The target was a HutD-family protein from Paracoccaceae, with the sequence: MELPLHLPASAYRTMPWKNGTGATDEVWLWPPRGDRDAFSIRISRAPILTDGGFSAFAGADRVITLIEGAGLVLDFGSRSEHLAPLAPFRFDTGLAPVGRPVGGPVRVFNVMADRDAWTIARAAVLEKGMDEAAGLTVLFALEPQQAETGGRLHYLARQDTLICGPGPLRRGGRALVVALAPAG

The starting design was a 72-residue minibinder: LSRKVKVKEAAEVEGGSGEDPLMIELEEHVDQAEAEAVAERVLKERGIKYDSYTVKVEPSGDSSIVVVELNR

The predicted pose of the binder on its target:
């Protein structure tokens, strides 16, 4: 894994769903060319246009963030969670909720990580600033910005992803940050 | 037929070394001459003042980002 890795939004690979009713942008799959159902890390961006079931991925945890749209309900059967814009929400991907967009279509950013390999240490939308990362950081740019990490300056367009290794990380703007620590 | 390269988004962003470059995200790949024309147009449209500037082109997936480094 060579880091930092800049993944431009314009280059996300669109993956049609098996049922033909939509598509997901693959942002990053680790290991590369691995099984998309048995990943170490899987990052995606996807629209949710109508009510629909989520796929279950046993043994992984997910951070889902509403990056476009007004709201999304996750219906787990026994309970429902209401997601607000830019408020990361964590759940066990072994659960397969029904997603119900509110007030029109939405777009979500998903970070999924194998629980045996990774712990989600932090998931937050942060203003510009500086962090010291202990592990792997997924940075999703909510506005155009420069980011500095790995001794380099990175030019990030809106909705670009930067995968960062340990060490200093400077954000020049607002970003979604998901920190992954190696599991114990 | 003439065309103008479409700008998806342009913003002055905080520079790590104290200079705030103008980042211009385009909807297609451009060469240096096209990038320089885009930079001039955006600088004029936004009324940005400068002594001089340089233009570089960064590939960004299926399009280009034009980075305008301003000397003010």
């Amino acid at each position: 894994m060579e880091l930092p890795l800049h993944l431009p939004a314009s280059a996300y690979r669109t993956m049609p769903w098996k049922n033909g009713t939509g598509a997901t942008d693959e942002v990053w799959l680790w290991p590369p060319r691995g099984d998309r159902d048995a990943f170490s890390i899987r990052i995606s961006r996807a629209p949710i246009l109508t009510d629909g079931g989520f796929s279950a991925f046993a043994g992984a945890d997910r951070v889902i963030t509403l990056i476009e749209g007004a709201g999304l309900v996750l219906d787990f059967g026994s309970r429902s969670e209401h997601l607000a814009p830019l408020a990361p929400f964590r759940f066990d991907t072994g659960l397969a909720p029904v997603g119900r967009p509110v007030g029109g279509p939405v777009r979500v950013f998903n970070v999924m990580a194998d629980r045996d390999a990774w712990t989600i240490a932090r998931a937050a939308v942060l203003e510009k600033g500086m962090d010291e990362a202990a592990g792997l950081t997924v940075l999703f740019a909510l506005e155009p910005q420069q980011a500095e990490t790995g001794g380099r300056l990175h030019y990030l367009a809106r909705q670009d992803t930067l995968i960062c290794g340990p060490g200093p990380l400077r954000r020049g703007g607002r970003a979604l940050v998901v920190a992954l620590a190696p599991a114990g | 037929l003439s065309r103008k390269v479409k700008v998806k988004e342009a913003a002055e962003v905080e520079g790590g070394s104290g200079e705030d470059p103008l980042m211009i995200e385009l909807e297609e790949h451009v060469d240096q001459a096209e990038a320089e024309a885009v930079a001039e147009r955006v600088l004029k449209e936004r009324g940005i003042k400068y002594d001089s500037y340089t233009v570089k082109v960064e590939p960004s997936g299926d399009s280009s980002i034009v980075v305008v480094e301003l000397n003010r």

All structures and effects on binding described here are computational estimates, untested by experiment.

Relative to the reference (the best design so far, initially the starting design), the mutation D20E was predicted to make the interaction with the target weaker. Binder D20, in the second strand, had no consistent contact with the target. Glutamate kept the charge and added only a methylene group, yet the variant could not be placed reliably on the target. The contacts did not explain this result, and D20 was retained.

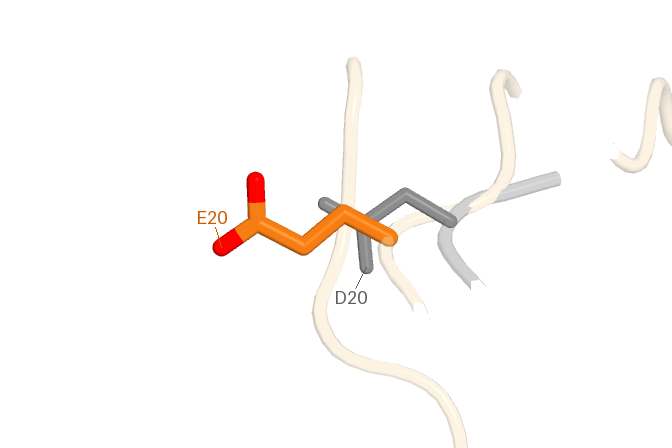
The D20E site, with the old side chain in gray and the new one in orange; target residues, blue in close-ups, are too distant to appear here. Each close-up shows one of several predicted models, with close polar atoms joined by dashes; the description keeps to bonds found in a majority of the models.

In the computational screen, E14D combined with I65Q was predicted to weaken binding. Binder E14, in the first strand, had lain against target K128 and formed a salt bridge with it, while I65, in the fourth strand, grazed target Y155 and A157. The variant had no dependable binding geometry. A shorter acid may have reached the lysine less easily, or glutamine may have removed useful hydrophobic surface, but the effects could not be separated. Neither mutation was kept.

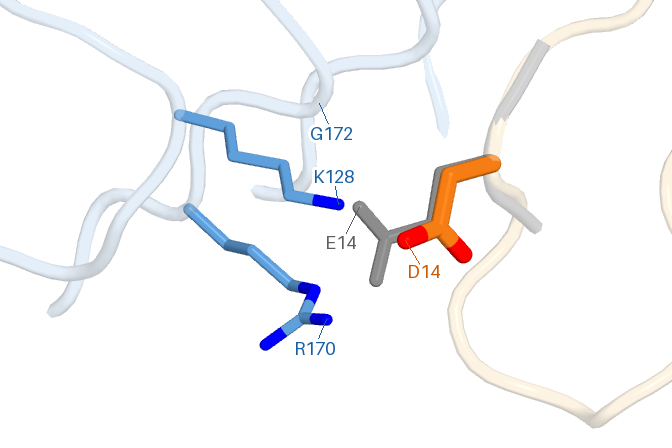
E14D near target K128, R170 and G172, with the variant superimposed on the reference pose.

For E9W together with E58M, the predicted effect on binding was unfavorable. Binder E9, in the first strand, had contacted target P144 and formed a salt bridge with target R158; E58, in the third strand, only brushed target Y155. Both acids became hydrophobic residues, and the modeled placement became uncertain. Loss of the charge pair was a plausible cause, although this variant did not isolate it. The reference was unchanged.

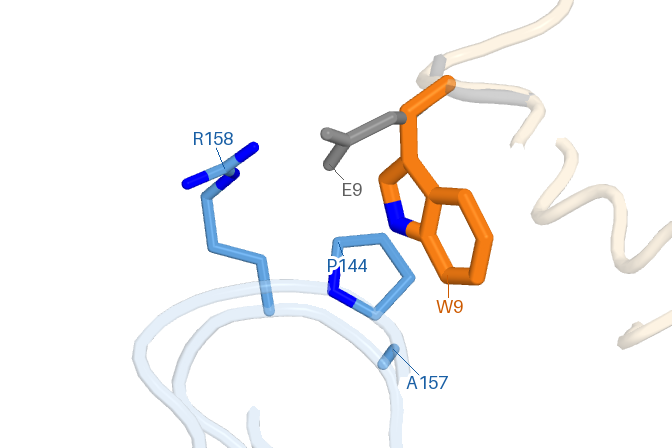
E9W near target P144, A157 and R158, with the variant overlaid on the reference pose.

The P21L variant was evaluated as beneficial to predicted binding. In the binder's second strand, P21 had made only marginal contact with target Q146, whereas leucine rested against it. Leucine reaches farther and supplies the backbone NH that proline lacks, so better packing or a more regular strand may have contributed. The interface also shifted: binder A11 and V13 moved from target P144 to E143, V13 reached target G172, and binder E9 lost its salt bridge to target R158. This variant became the reference.

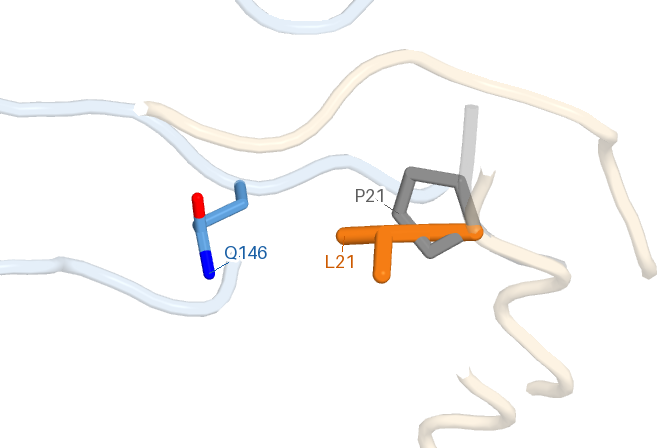
P21L beside target Q146, with the previous binder superimposed on the new pose.

M23I represented essentially no change from the reference in modeled binding. Both methionine and isoleucine at this second-strand position contacted target P144 and Q145, suggesting that either hydrophobic shape could cover the patch. Elsewhere, binder E9 regained its salt bridge, A11 returned from target E143 to P144, and binder S60 formed a backbone hydrogen bond to target S10, while binder V13 lost target E143 and Q145. M23 was retained.

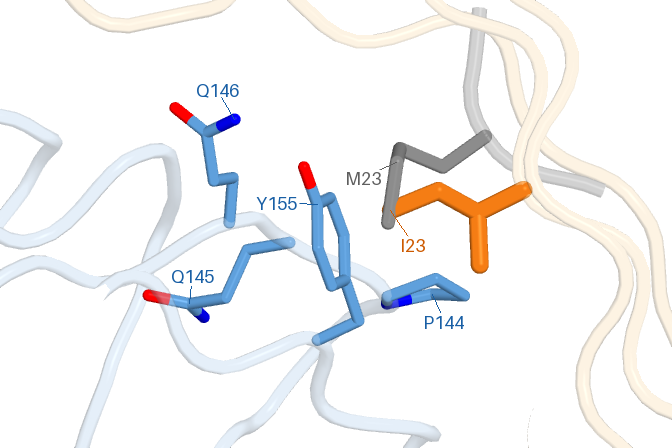
M23I with target P144, Q145, Q146 and Y155.

The finding for E9W alone was that it left the predicted interaction about the same. Binder E9 had touched target P144 and R158, and tryptophan touched P144 and A157 instead. Among other shifts, binder M23 gained target Y155 and binder V13 lost target E143 and G172. This reference had no E9 salt bridge to lose, which may explain the tolerance. Because the background differed, the earlier double mutant's decline could not be assigned to E58M. E9W was not carried forward.

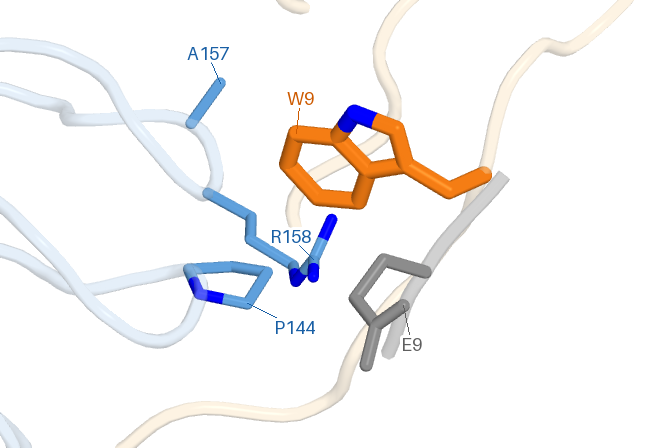
E9W with target P144, A157 and R158.

Relative to the reference, D62R with S63T made the computed interaction much stronger. Binder D62, in a loop, had only skimmed S10 in a target helix. Arginine settled against that serine, hydrogen bonding through its own backbone and to the serine's backbone. At the start of the fourth strand, T63 lightly touched target S10, where S63 had lacked a steady contact. The salt bridge from binder E9 to target R158 also returned, and binder M23 gained target Y155, although contacts with target E143 were lost. Firmer anchoring of the loop may have helped, but neither mutation could be credited alone. Both entered the reference.

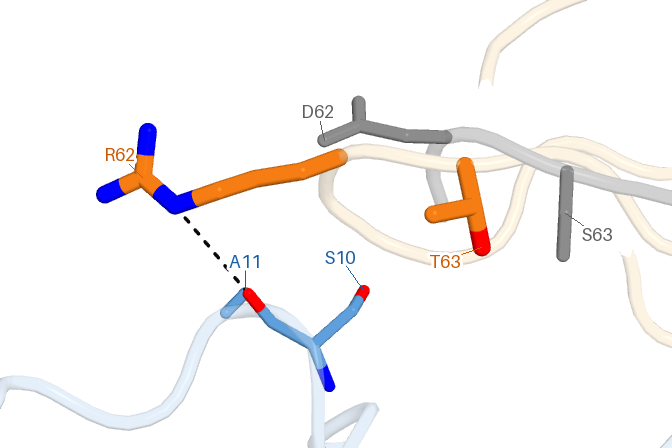
D62R and S63T with target S10 and A11.

In the screen, M23S was predicted to weaken binding severely. Binder M23 had spanned target P144, Q145 and Y155, and with serine no reliable complex was obtained. A small polar side chain probably could not cover the proline and tyrosine rings. Since isoleucine had been tolerated earlier, the requirement appeared to be hydrophobic bulk rather than methionine itself. The mutation was discarded.

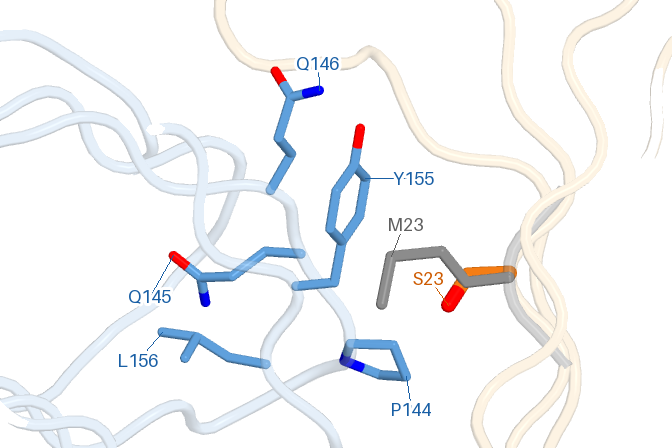
M23S near target P144, Q145, Q146, Y155 and L156, with the variant overlaid on the reference pose.

For E9D, the binding prediction was unfavorable. In this reference, binder E9 lay against target P144 and R158 and formed a salt bridge with the arginine. Aspartate retained only a glancing contact with P144. The charge was unchanged, so the loss probably reflected a side chain too short to reach its partner. E9 was kept.

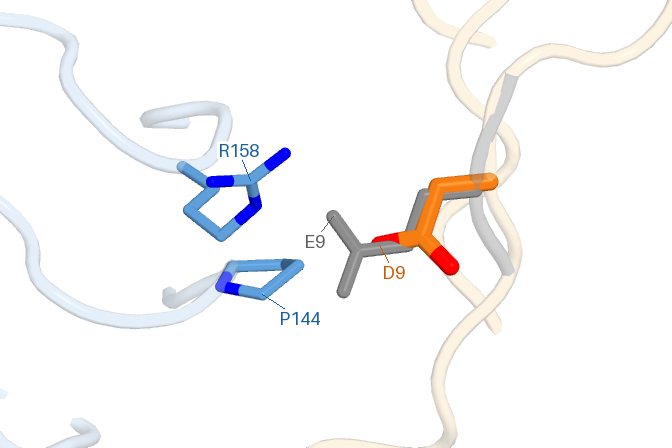
E9D with target P144 and R158.

The V67W variant was assessed as strongly detrimental to predicted binding. Binder V67, in the fourth strand, had sat against target Y155, and the tryptophan variant had no well-defined position on the target. Other binder side chains, including M23, already met this tyrosine, so a large indole may have crowded a site that suited compact valine. The reference kept V67.

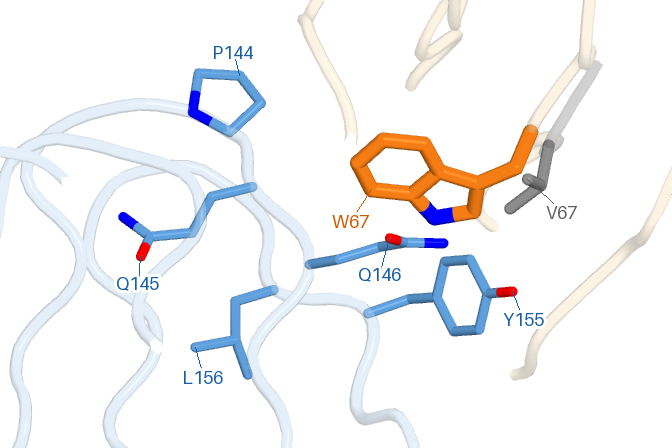
V67W with target P144, Q145, Q146, Y155 and L156.

E9Q represented a large regression from the reference in computed binding. Glutamine still contacted target P144 and hydrogen bonded to target R158, but the salt bridge and packing with that arginine were gone. Together with E9D, this suggested that both charge and reach mattered in this background, unlike the one that had tolerated tryptophan. The contacts did not explain why the drop was larger than with aspartate. The mutation was not adopted.

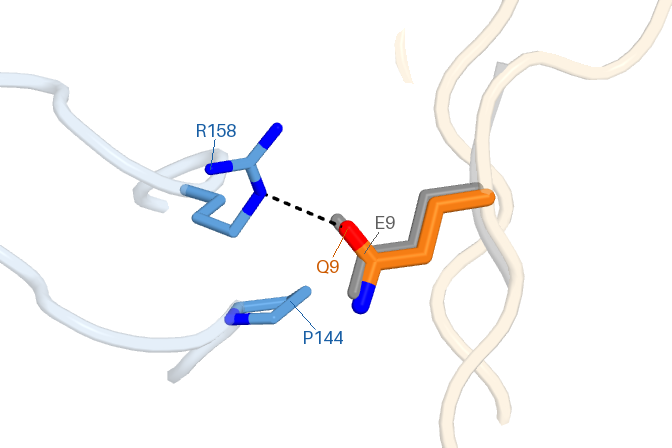
E9Q with target P144 and R158.

The finding for G16L was that it strengthened the predicted interaction. Binder G16, in a loop, had offered only a backbone hydrogen bond to target Q146. Leucine preserved it, added a backbone hydrogen bond to target R170, and lay across target Q146, A147, E148 and R170. Although mostly polar, these strand residues present aliphatic carbon that a hydrophobic side chain can cover, which probably contributed to the gain. G16L was carried into the reference.

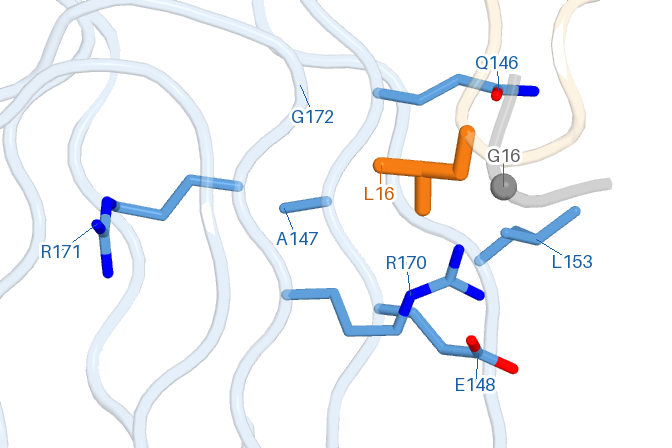
G16L with target Q146, A147, E148, L153 and R170 to G172.

Relative to that reference, L16E made the modeled interaction far weaker. Glutamate kept the backbone hydrogen bond to target Q146 and touched target E148, L153 and R170, but lost the backbone bond to R170 and leucine's packing against Q146 and A147. Binder V13 also parted from target P144. Placing a carboxylate beside target E148 may have been costly, and no salt bridge to R170 appeared in compensation. L16 was retained.

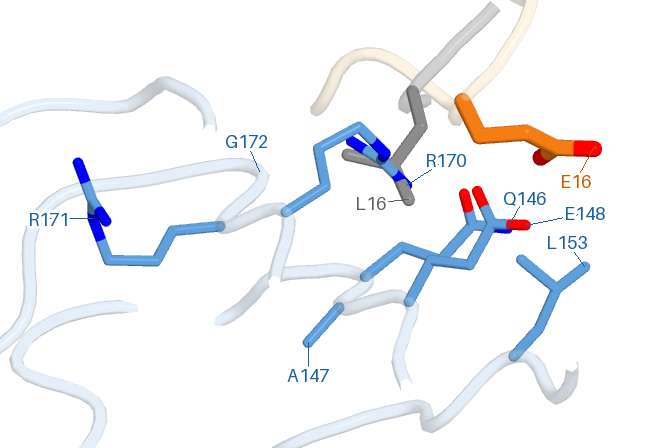
L16E with target Q146, A147, E148, L153 and R170 to G172.

In the screen, L16V was predicted to leave binding essentially unchanged. Valine reproduced leucine's backbone hydrogen bonds to target Q146 and R170 and its contacts with target Q146, A147, E148 and R170. A smaller branched aliphatic residue therefore seemed sufficient for this surface. With no clear advantage to valine, the reference kept leucine.

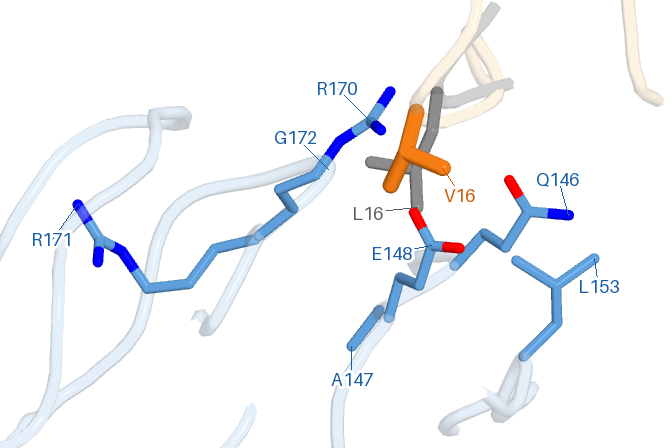
L16V with target Q146, A147, E148, L153 and R170 to G172.

For L21K, the predicted effect on binding was strongly unfavorable. Binder L21 had rested on target Q146, whereas lysine only grazed Q146 and Y155. The flexible, charged side chain probably gave up leucine's close fit without finding an acidic partner. Proline had also made little contact here and fared worse than leucine, consistent with a role for this packing. L21 was kept.

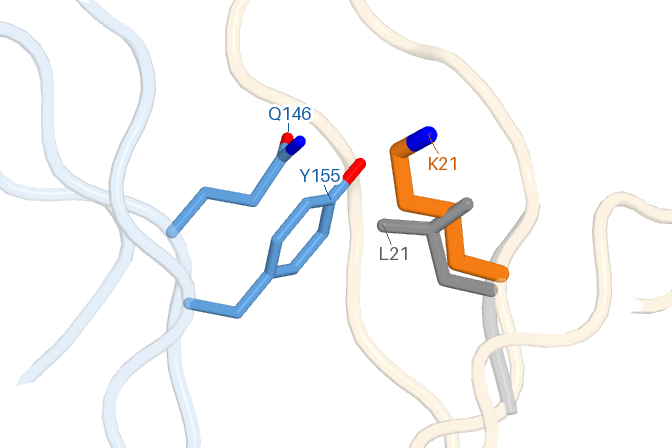
L21K with target Q146 and Y155.

The variant combining E14W and L16N was evaluated as highly detrimental to modeled binding. Tryptophan replaced the salt bridge to target K128 with a faint contact. Asparagine kept the backbone hydrogen bond to target Q146 and still touched target R170, but lost the backbone bond to R170 and the packing against Q146, A147 and E148. Binder M23 also lost target P144. Either mutation could have caused the decline, and neither was adopted.

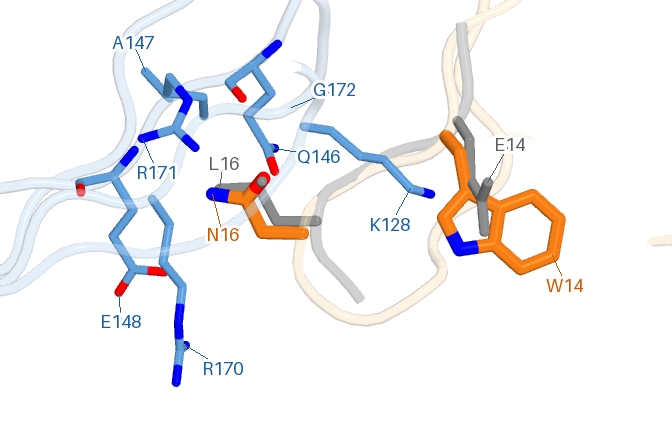
E14W and L16N with target K128, Q146 to E148 and R170 to G172.

The best design overall carried G16L, P21L, D62R and S63T. It was predicted to bind far better than the starting design, with a confidently modeled interface, and had the sequence: LSRKVKVKEAAEVEGLSGEDLLMIELEEHVDQAEAEAVAERVLKERGIKYDSYTVKVEPSGRTSIVVVELNR

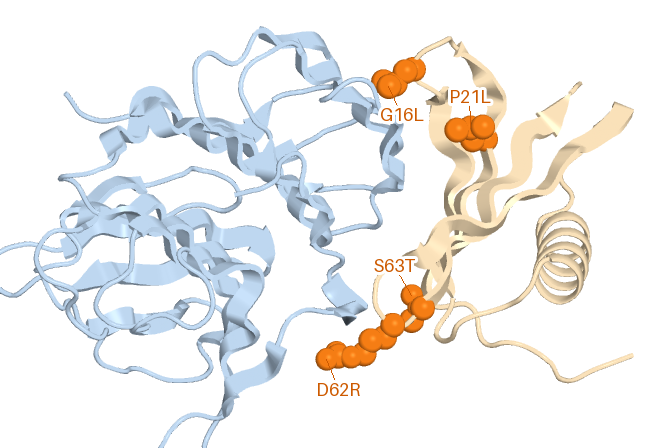
The final complex, with the target in pale blue, the binder in pale orange and side chains that differ from the start as orange spheres.

Taken together, the predictions favored a binder that covered the target's P144 to E148 segment and Y155 with moderately sized hydrophobic side chains. These were leucine or valine at binder position 16, supported by backbone hydrogen bonds to target Q146 and R170; leucine at 21, against Q146; methionine or, in the background tested, isoleucine at 23; and compact valine at 67, against Y155. In the final model, binder K56 and E58 also met target Y155, binder A11 and V13 met target P144, and binder E25 and I65 met target A157, although their individual contributions were not tested.

Around this patch, the predictions favored glutamate at binder position 9, beside target R158, though their salt bridge varied between models and was absent from the final one. Support for glutamate at 14, paired with target K128, and for R62 with T63, near the target helix bearing S10 and A11, came only from double mutants. The predictions disfavored glutamate at 16, lysine at 21, a small polar residue at 23, a bulky aromatic at 67, and shortening or neutralizing E9 where it formed its salt bridge. They also favored keeping aspartate at 20, for reasons the contacts did not reveal.